# Reading a Nanobody Interface on a Cyclase

The nanobody in this study covered a patch of its target, a cyclase, built mainly from loops and neighbouring strands. The surface offered a proline, several threonines, exposed backbone, an asparagine and an arginine. The structures were all modelled, so every effect on binding described here is a prediction rather than a measurement.

Target sequence: MSLETNKELIRRFYTEIDAGNIDALDELVDENYLDHSPAPFPGLEASGREGLKQEFRLFWEATPGTHRIEDQVAEGDKVVTRLLCSGTHTGDLPGIPATGNRMEMTATVIHRIENGRIAEKWSDKDVLAMLQQLGVIPAATR

Starting nanobody: EVQLVESGGGVVQPGGSLRLSCVASRITVEDYDMAWYRQTPGNQRDWLATITDGGKTYYADSVKGRFTVSRDNAKNTVYLQMNSLRPEDTALYYCRDVDDDYWGQGTLVTVSS

Predicted complex (target, then binder):
């Protein structure tokens, strides 16, 4: 309802997934959740809330780490969160065997809140930096 | 600058064991993610095992159950215990400070009959 309550919902969302409590998403995320920027990995077939849970299970297993909130802004039914995502690549991602590399990736995520739950997401992530740190794409050189 | 010095490599028969050591200077191994890699000629370095600053350990599937990473903080040393060695484990083994991307010079392990 309030802008601060919406921000608190998003903070709890990241706290729960960083703790590995993926089933907490049943309380936090709408069943028909829509992600406009889904992860492009084969095998992530489920949609909605179940699709989000499947995605986070993959990353929890492959790149354990955290989502540090750098900033939040809220207006209307939306919360914008600026994140520093970090982890260690110690499990396989599809097409990318574990490298042992540390990775950090910035992200800006817009969540729409409806009926006290996360209903919709748009995100921009620095995937190039992530792929460079994992050695999938060469780092920029001069 | 950080220095990592590996030792403990040698020649061993299949099924044998070796313990590799990595002594660090200019960093405290307890404060960093430390890892072991290996490399055969003409190939990229393969990640084997990590011990995190919190003491949690991770292993590549190829060595899980045979290799154990550990550390002795008083000696500022990271270990790789290698058991049930196979000829395909023959490689140059490197210790790495993952956070700062420093590598040792490597220690050679040869598994042959």
């Amino acid at each position: 309802m309030s802008l601060e309550t919406n921000k608190e919902l998003i903070r709890r969302f990241y706290t729960e997934i960083d703790a590995g409590n993926i089933d907490a998403l049943d309380e936090l995320v709408d069943e028909n959740y829509l992600d406009h920027s889904p992860a492009p990995f084969p095998g992530l077939e489920a949609s909605g809330r179940e699709g989000l849970k499947q995605e986070f299970r993959l990353f929890w297993e492959a790149t354990p780490g955290t989502h540090r909130i750098e900033d939040q802004v809220a207006e209307g039914d939306k919360v914008v969160t600026r994140l520093l995502c970090s982890g260690t690549h110690t499990g396989d991602l599809p097409g990318i065997p574990a490298t042992g590399n540390r990775m950090e990736m910035t992200a800006t995520v817009i969540h729409r809140i409806e009926n006290g739950r996360i209903a919709e997401k748009w995100s921009d992530k620095d995937v190039l930096a992530m792929l460079q740190q994992l050695g999938v794409i060469p780092a920029a050189t001069r | 600058e950080v220095q990592l010095v590996e030792s403990g490599g040698g020649v061993v028969q299949p099924g044998g064991s070796l313990r590799l050591s990595c002594v660090a200077s200019r960093i405290t191994v307890e404060d960093y993610d430390m890892a072991w890699y290996r490399q055969t000629p003409g190939n990229q370095r393969d990640w084997l095992a990590t011990i995190t600053d919190g003491g949690k350990t991770y292993y590549a599937d190829s060595v899980k159950g045979r290799f154990t990473v550990s550390r002795d903080n008083a000696k500022n040393t990271v270990y790789l215990q290698m058991n049930s060695l196979r000829p395909e484990d023959t490689a140059l083994y490197y210790c790495r400070d993952v956070d700062d991307d420093y590598w040792g010079q490597g220690t050679l392990v040869t598994v042959s009959s």

Residues are numbered sequentially along each chain, without an antibody numbering scheme. In the binder's framework, Y37 hydrogen-bonded to the backbone of target T99, while W47 lay against target T90, A98, T99 and G100. CDR2 and CDR3 supplied further contacts. All mutations were in the binder, and each mutant was compared with the parent sequence, the best design up to that point.

## Y58D

Y58, in CDR2, rested against target P64 and T90. Replacing it with aspartate was predicted to destabilize the complex severely, and no reliable binding pose emerged. A short, charged side chain was probably a poor substitute for a ring covering proline and threonine.

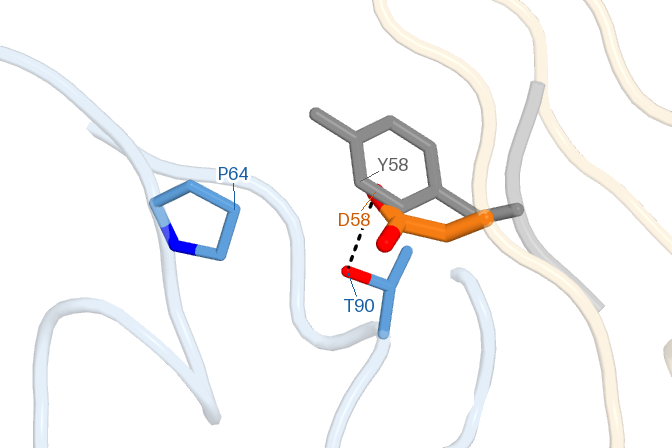
Y58D near target P64 and T90, with the old side chain gray, the new one orange and target residues blue. The close-ups each come from a single predicted structure, whose polar contacts are dashed; only those that persist from model to model count as bonds in the text.

## R96N and D99W

In CDR3, R96 hydrogen-bonded to target N101, and D99 formed a salt bridge with target R102. The double mutant was predicted to destabilize the complex greatly, leaving its placement uncertain. Either lost polar interaction could have been responsible.

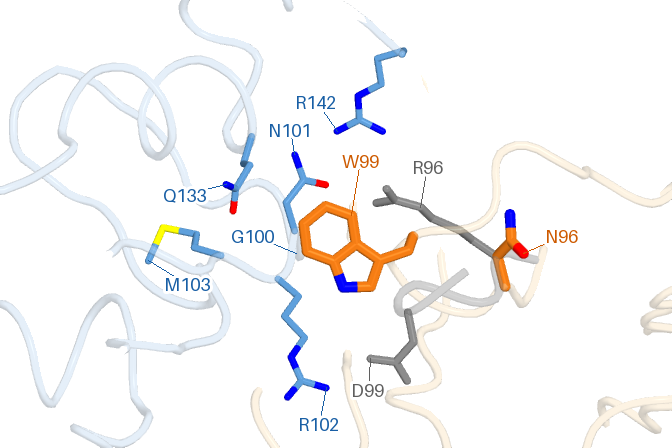
R96N and D99W with target G100, N101, R102, M103, Q133 and R142.

## R96Y

Here only R96, the partner of target N101, changed. Strong destabilization was predicted, again without a dependable pose. Tyrosine can donate a hydrogen bond, but its rigid ring probably could not reproduce arginine's flexible reach.

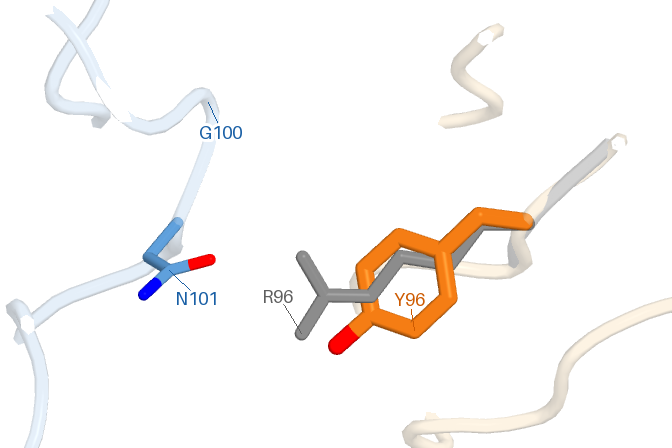
R96Y laid onto the parent's pose, beside target G100 and N101.

## Y58H, R96K and V98W

These mutations replaced the binder's contacts with target P64 and T90 (Y58), N101 (R96), and N101 and R102 (V98, in CDR3). Together they were predicted to destabilize the complex markedly, and the binder had no clear placement. Keeping a positive charge at 96 was insufficient in this combination, although the other mutations obscured lysine's own effect.

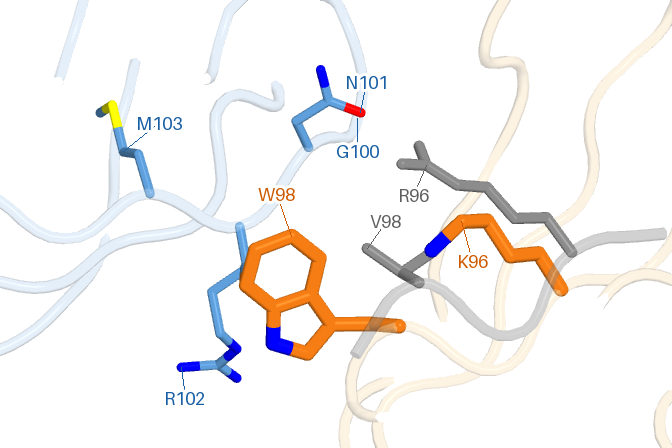
R96K and V98W with target G100, N101, R102 and M103.

## D33I

D33, in CDR1, only grazed target T88 and R102. Isoleucine here was predicted to stabilize the complex, and the mutant became the parent sequence. I33 still only brushed T88, so contacts did not explain the gain. Removing a charge from a partly sheltered interface edge may have helped.

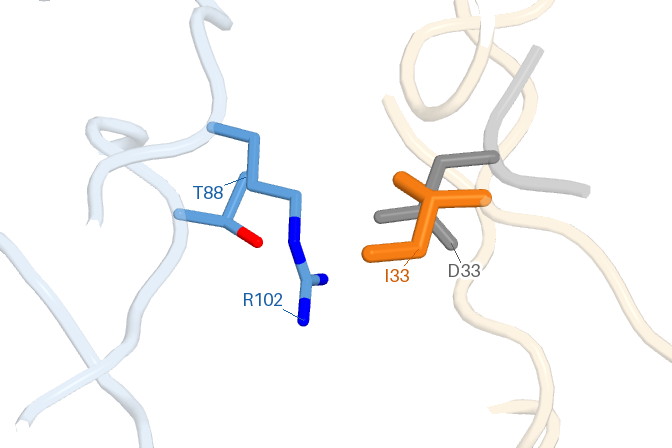
D33I beside target T88 and R102.

## Y58F

This mutation removed the hydroxyl from the ring lying on target P64 and T90. The change was predicted to destabilize the complex. F58 kept both contacts, but binder V98 lost its packing against target N101, perhaps through a small shift in the pose.

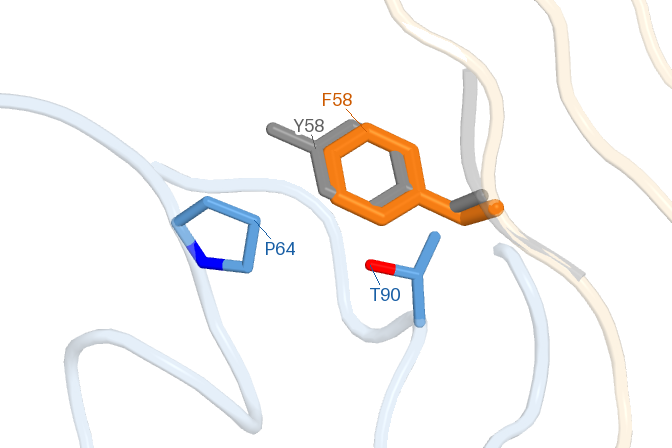
Y58F against target P64 and T90.

## R96Q

Glutamine replaced the arginine bonded to target N101. A large destabilization was predicted, with no credible pose. Glutamine is polar but shorter and neutral, which suggested that hydrogen-bonding ability alone was not enough.

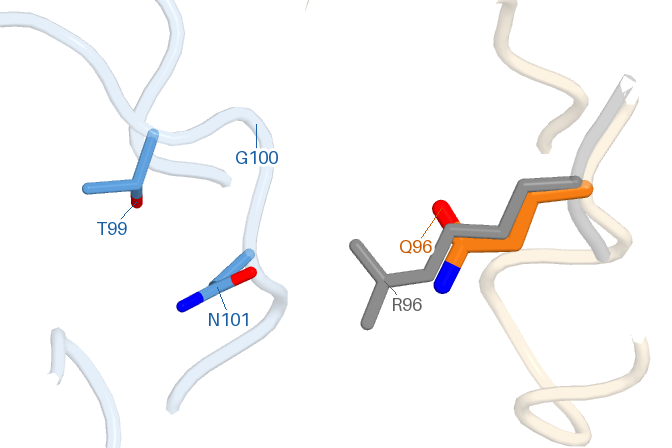
R96Q near target T99, G100 and N101.

## Y58E, R96V and V98L

In the parent sequence, Y58 covered target P64 and T90, while R96 and V98 both met target N101. This trio was predicted to destabilize the complex heavily. No pose could be trusted, plausibly because both the aromatic ring and the arginine were gone.

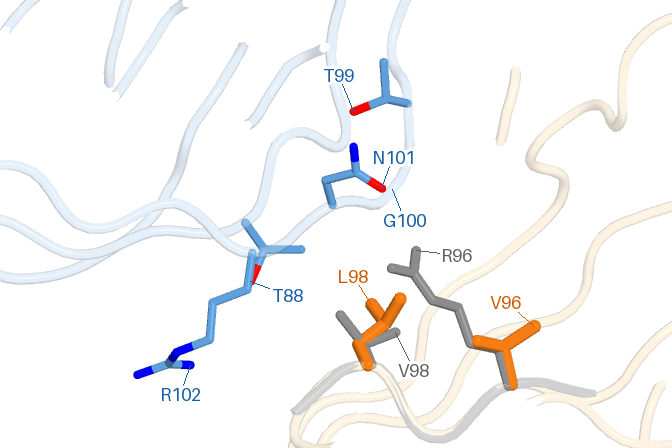
R96V and V98L laid onto the parent's pose, with target T88, T99, G100, N101 and R102.

## Y58E, R96I and V98N

The same contacts with target P64, T90 and N101 were altered, now with isoleucine at 96 and asparagine at 98. Severe destabilization was again predicted, and the pose remained unresolved. With positions 58 and 96 also changed, little could be inferred about position 98.

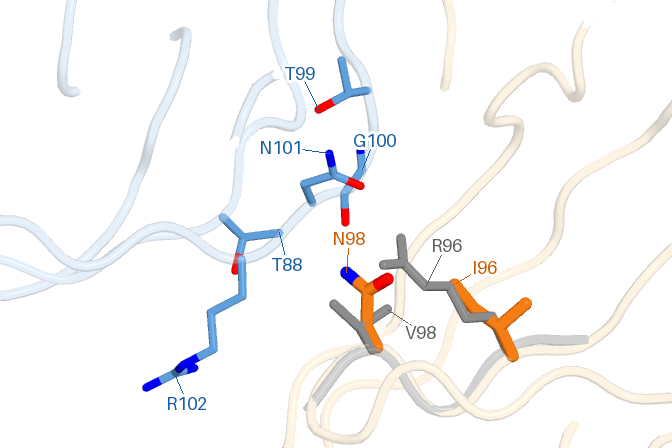
R96I and V98N laid onto the parent's pose, with target T88, T99, G100, N101 and R102.

## T28I and Y58F

T28, in CDR1, had no persistent target contact, whereas Y58 lay on target P64 and T90. The pair was predicted to destabilize the complex. I28 gained no contact, F58 kept its partners, and binder V98 again lost target N101. The resemblance to Y58F alone pointed to that mutation as the likely cause.

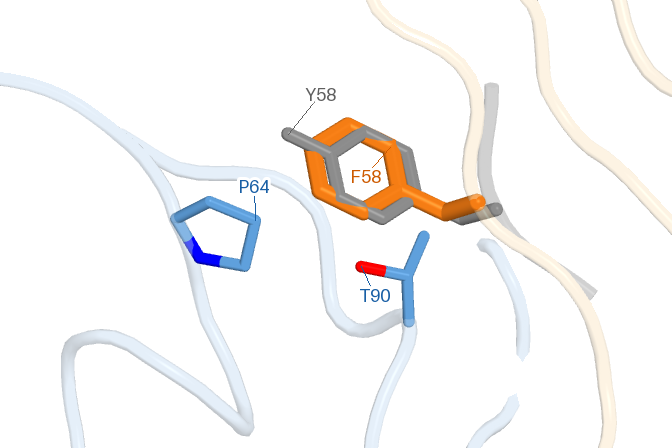
Y58F with target P64 and T90.

## T28D, E30S and I33D

Of these CDR1 residues, only I33 reached the target, lightly touching T88. The three mutations were predicted to destabilize the complex. Positions 28 and 30 stayed out of contact, while the restored D33 formed a salt bridge with target R102. That bridge may not have repaid the cost of drawing a charge out of water, though the other mutations could also have contributed.

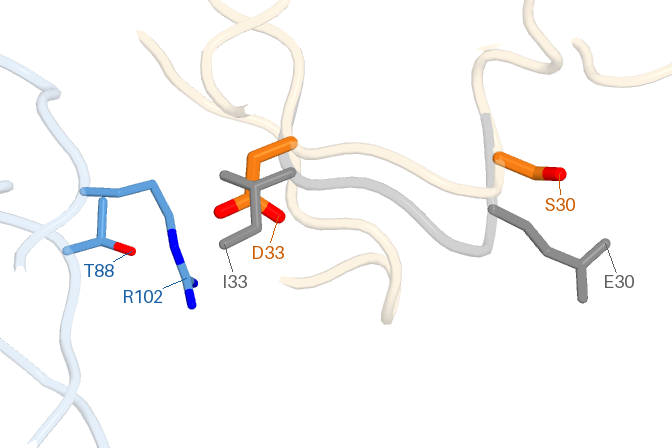
I33D and E30S, with target T88 and R102.

## I33V and T57L

I33 skimmed target T88, and T57, in CDR2, had no lasting contact. Destabilization of the complex was predicted for this pair. V33 grazed target R102 instead, and L57 gained no partner. These marginal contacts offered no clear explanation.

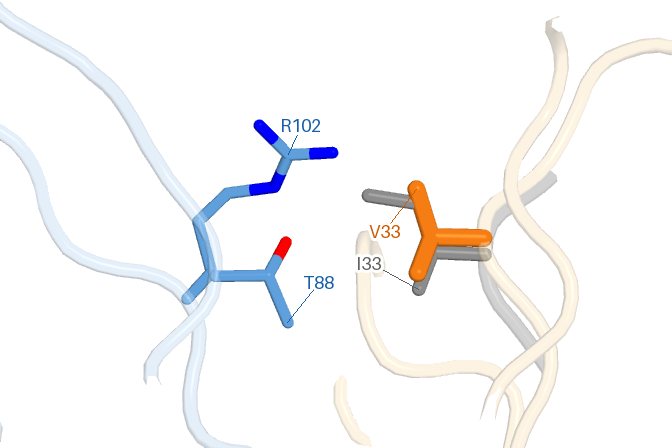
I33V near target T88 and R102.

## T52L, K56R and Y58F

Within CDR2, neither T52 nor K56 touched the target consistently, while Y58 sat on target P64 and T90. The combination was predicted to stabilize the complex and became the parent sequence.

L52 packed against target P64 and T88. R56 reached a target helix, lying against W60, hydrogen-bonding to its backbone and forming a salt bridge with E61. F58 added target E61 to its contacts. Meanwhile, binder V98 lost target N101, and binder D99 lost its bridge to target R102. The broader CDR2 footprint probably outweighed those losses. Since Y58F alone had been unfavorable earlier, its neighbours were the likelier source of the gain.

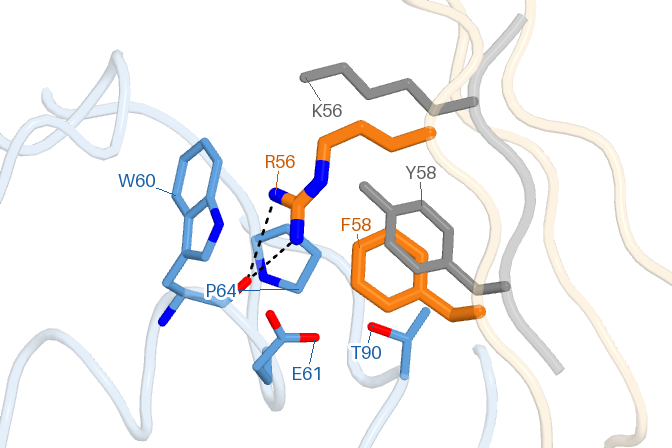
K56R and Y58F with target W60, E61, P64 and T90.

## R96W and D99N

R96 still bonded to target N101, but D99 now only brushed target R102. Mutating both was predicted to destabilize the complex sharply, with no convincing pose. The enlarged CDR2 interface apparently could not compensate, and earlier mutants made the loss of arginine the main suspect.

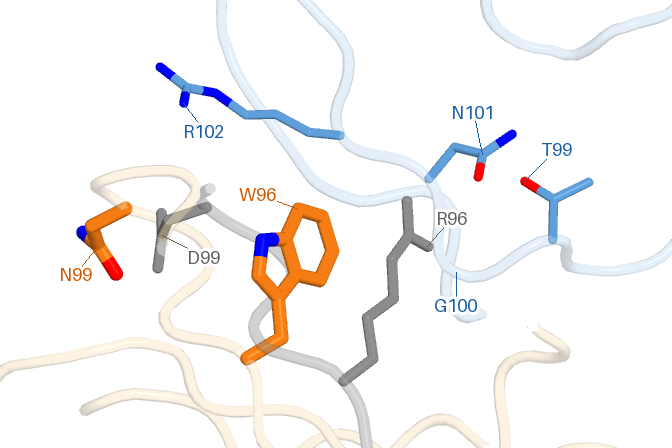
R96W and D99N near target T99, G100, N101 and R102.

## L52T and D99N

L52 lay against target P64 and T88, while D99 lightly touched target R102. A large destabilization of the complex was predicted. T52 made no sustained contact, and N99 still grazed R102. Losing leucine's nonpolar packing was a plausible cause, but removing the negative charge near R102 may also have mattered.

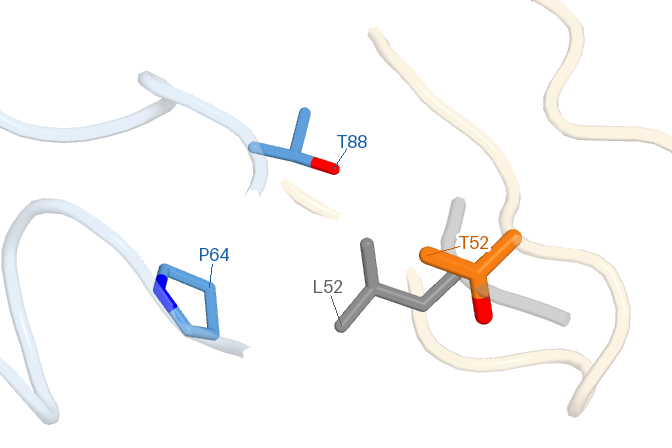
L52T beside target P64 and T88.

## I33P and T57L

I33 made only glancing contact with target T88, and T57 had no stable partner. These mutations were predicted to stabilize the complex and were kept. P33 still grazed T88 and L57 made no steady contact, but binder D99 packed against target R102 and regained its salt bridge. Proline may have restrained CDR1 in a way that helped position CDR3, although neither mutation was tested alone.

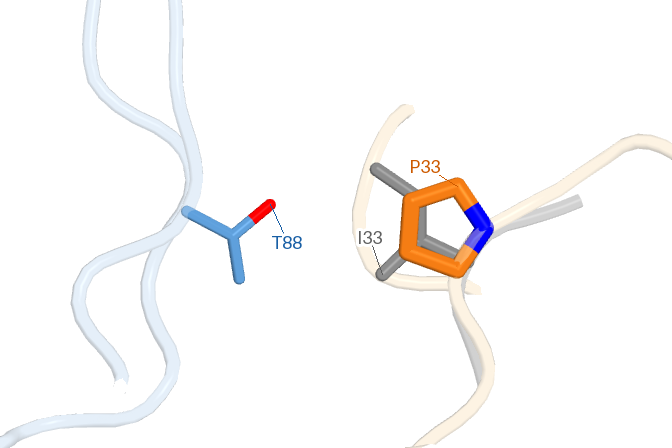
I33P beside target T88.

## What this target wants from a binder

That last mutant was the best design overall. With D33P, T52L, K56R, T57L and Y58F, its complex was predicted to be far more stable than the starting one, and its interface was modelled with confidence.

Final nanobody: EVQLVESGGGVVQPGGSLRLSCVASRITVEDYPMAWYRQTPGNQRDWLATILDGGRLFYADSVKGRFTVSRDNAKNTVYLQMNSLRPEDTALYYCRDVDDDYWGQGTLVTVSS

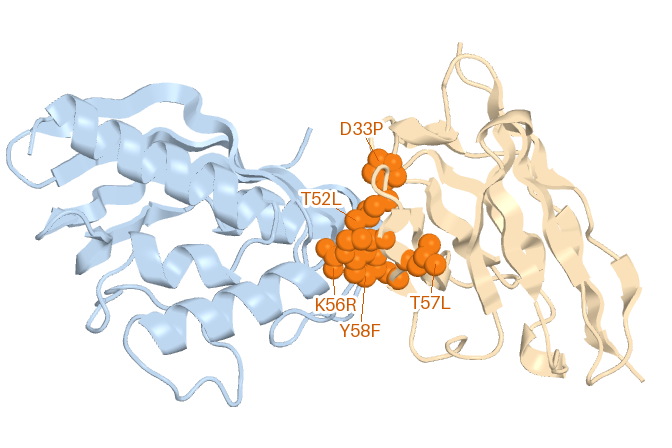
The final complex, with the target pale blue, the binder pale orange and side chains that differ from the start as orange spheres.

The predictions favored arginine at binder position 96, facing target N101; every mutant lacking it lost a reliable pose. Beside it, V98 packed on target N101 and R102, and acidic D99 paired with R102. Framework residues Y37 and W47, never varied, supplied backbone hydrogen bonds and aromatic packing along the target's A98–G100 stretch.

In CDR2, the predictions favored nonpolar coverage of target P64, T88 and T90, through leucine at 52 and an aromatic ring at 58, together with arginine at 56 reaching target W60 and E61. Phenylalanine at 58 was favored only alongside L52 and R56. At 33, isoleucine was preferred to aspartate, and proline did better still when paired with L57.

The predictions argued against replacing R96, putting an acid at 58, or giving up L52 and D99 together. They also cautioned against judging a design by one added salt bridge, since the mutant that gained one through D33 was predicted to form a less stable complex.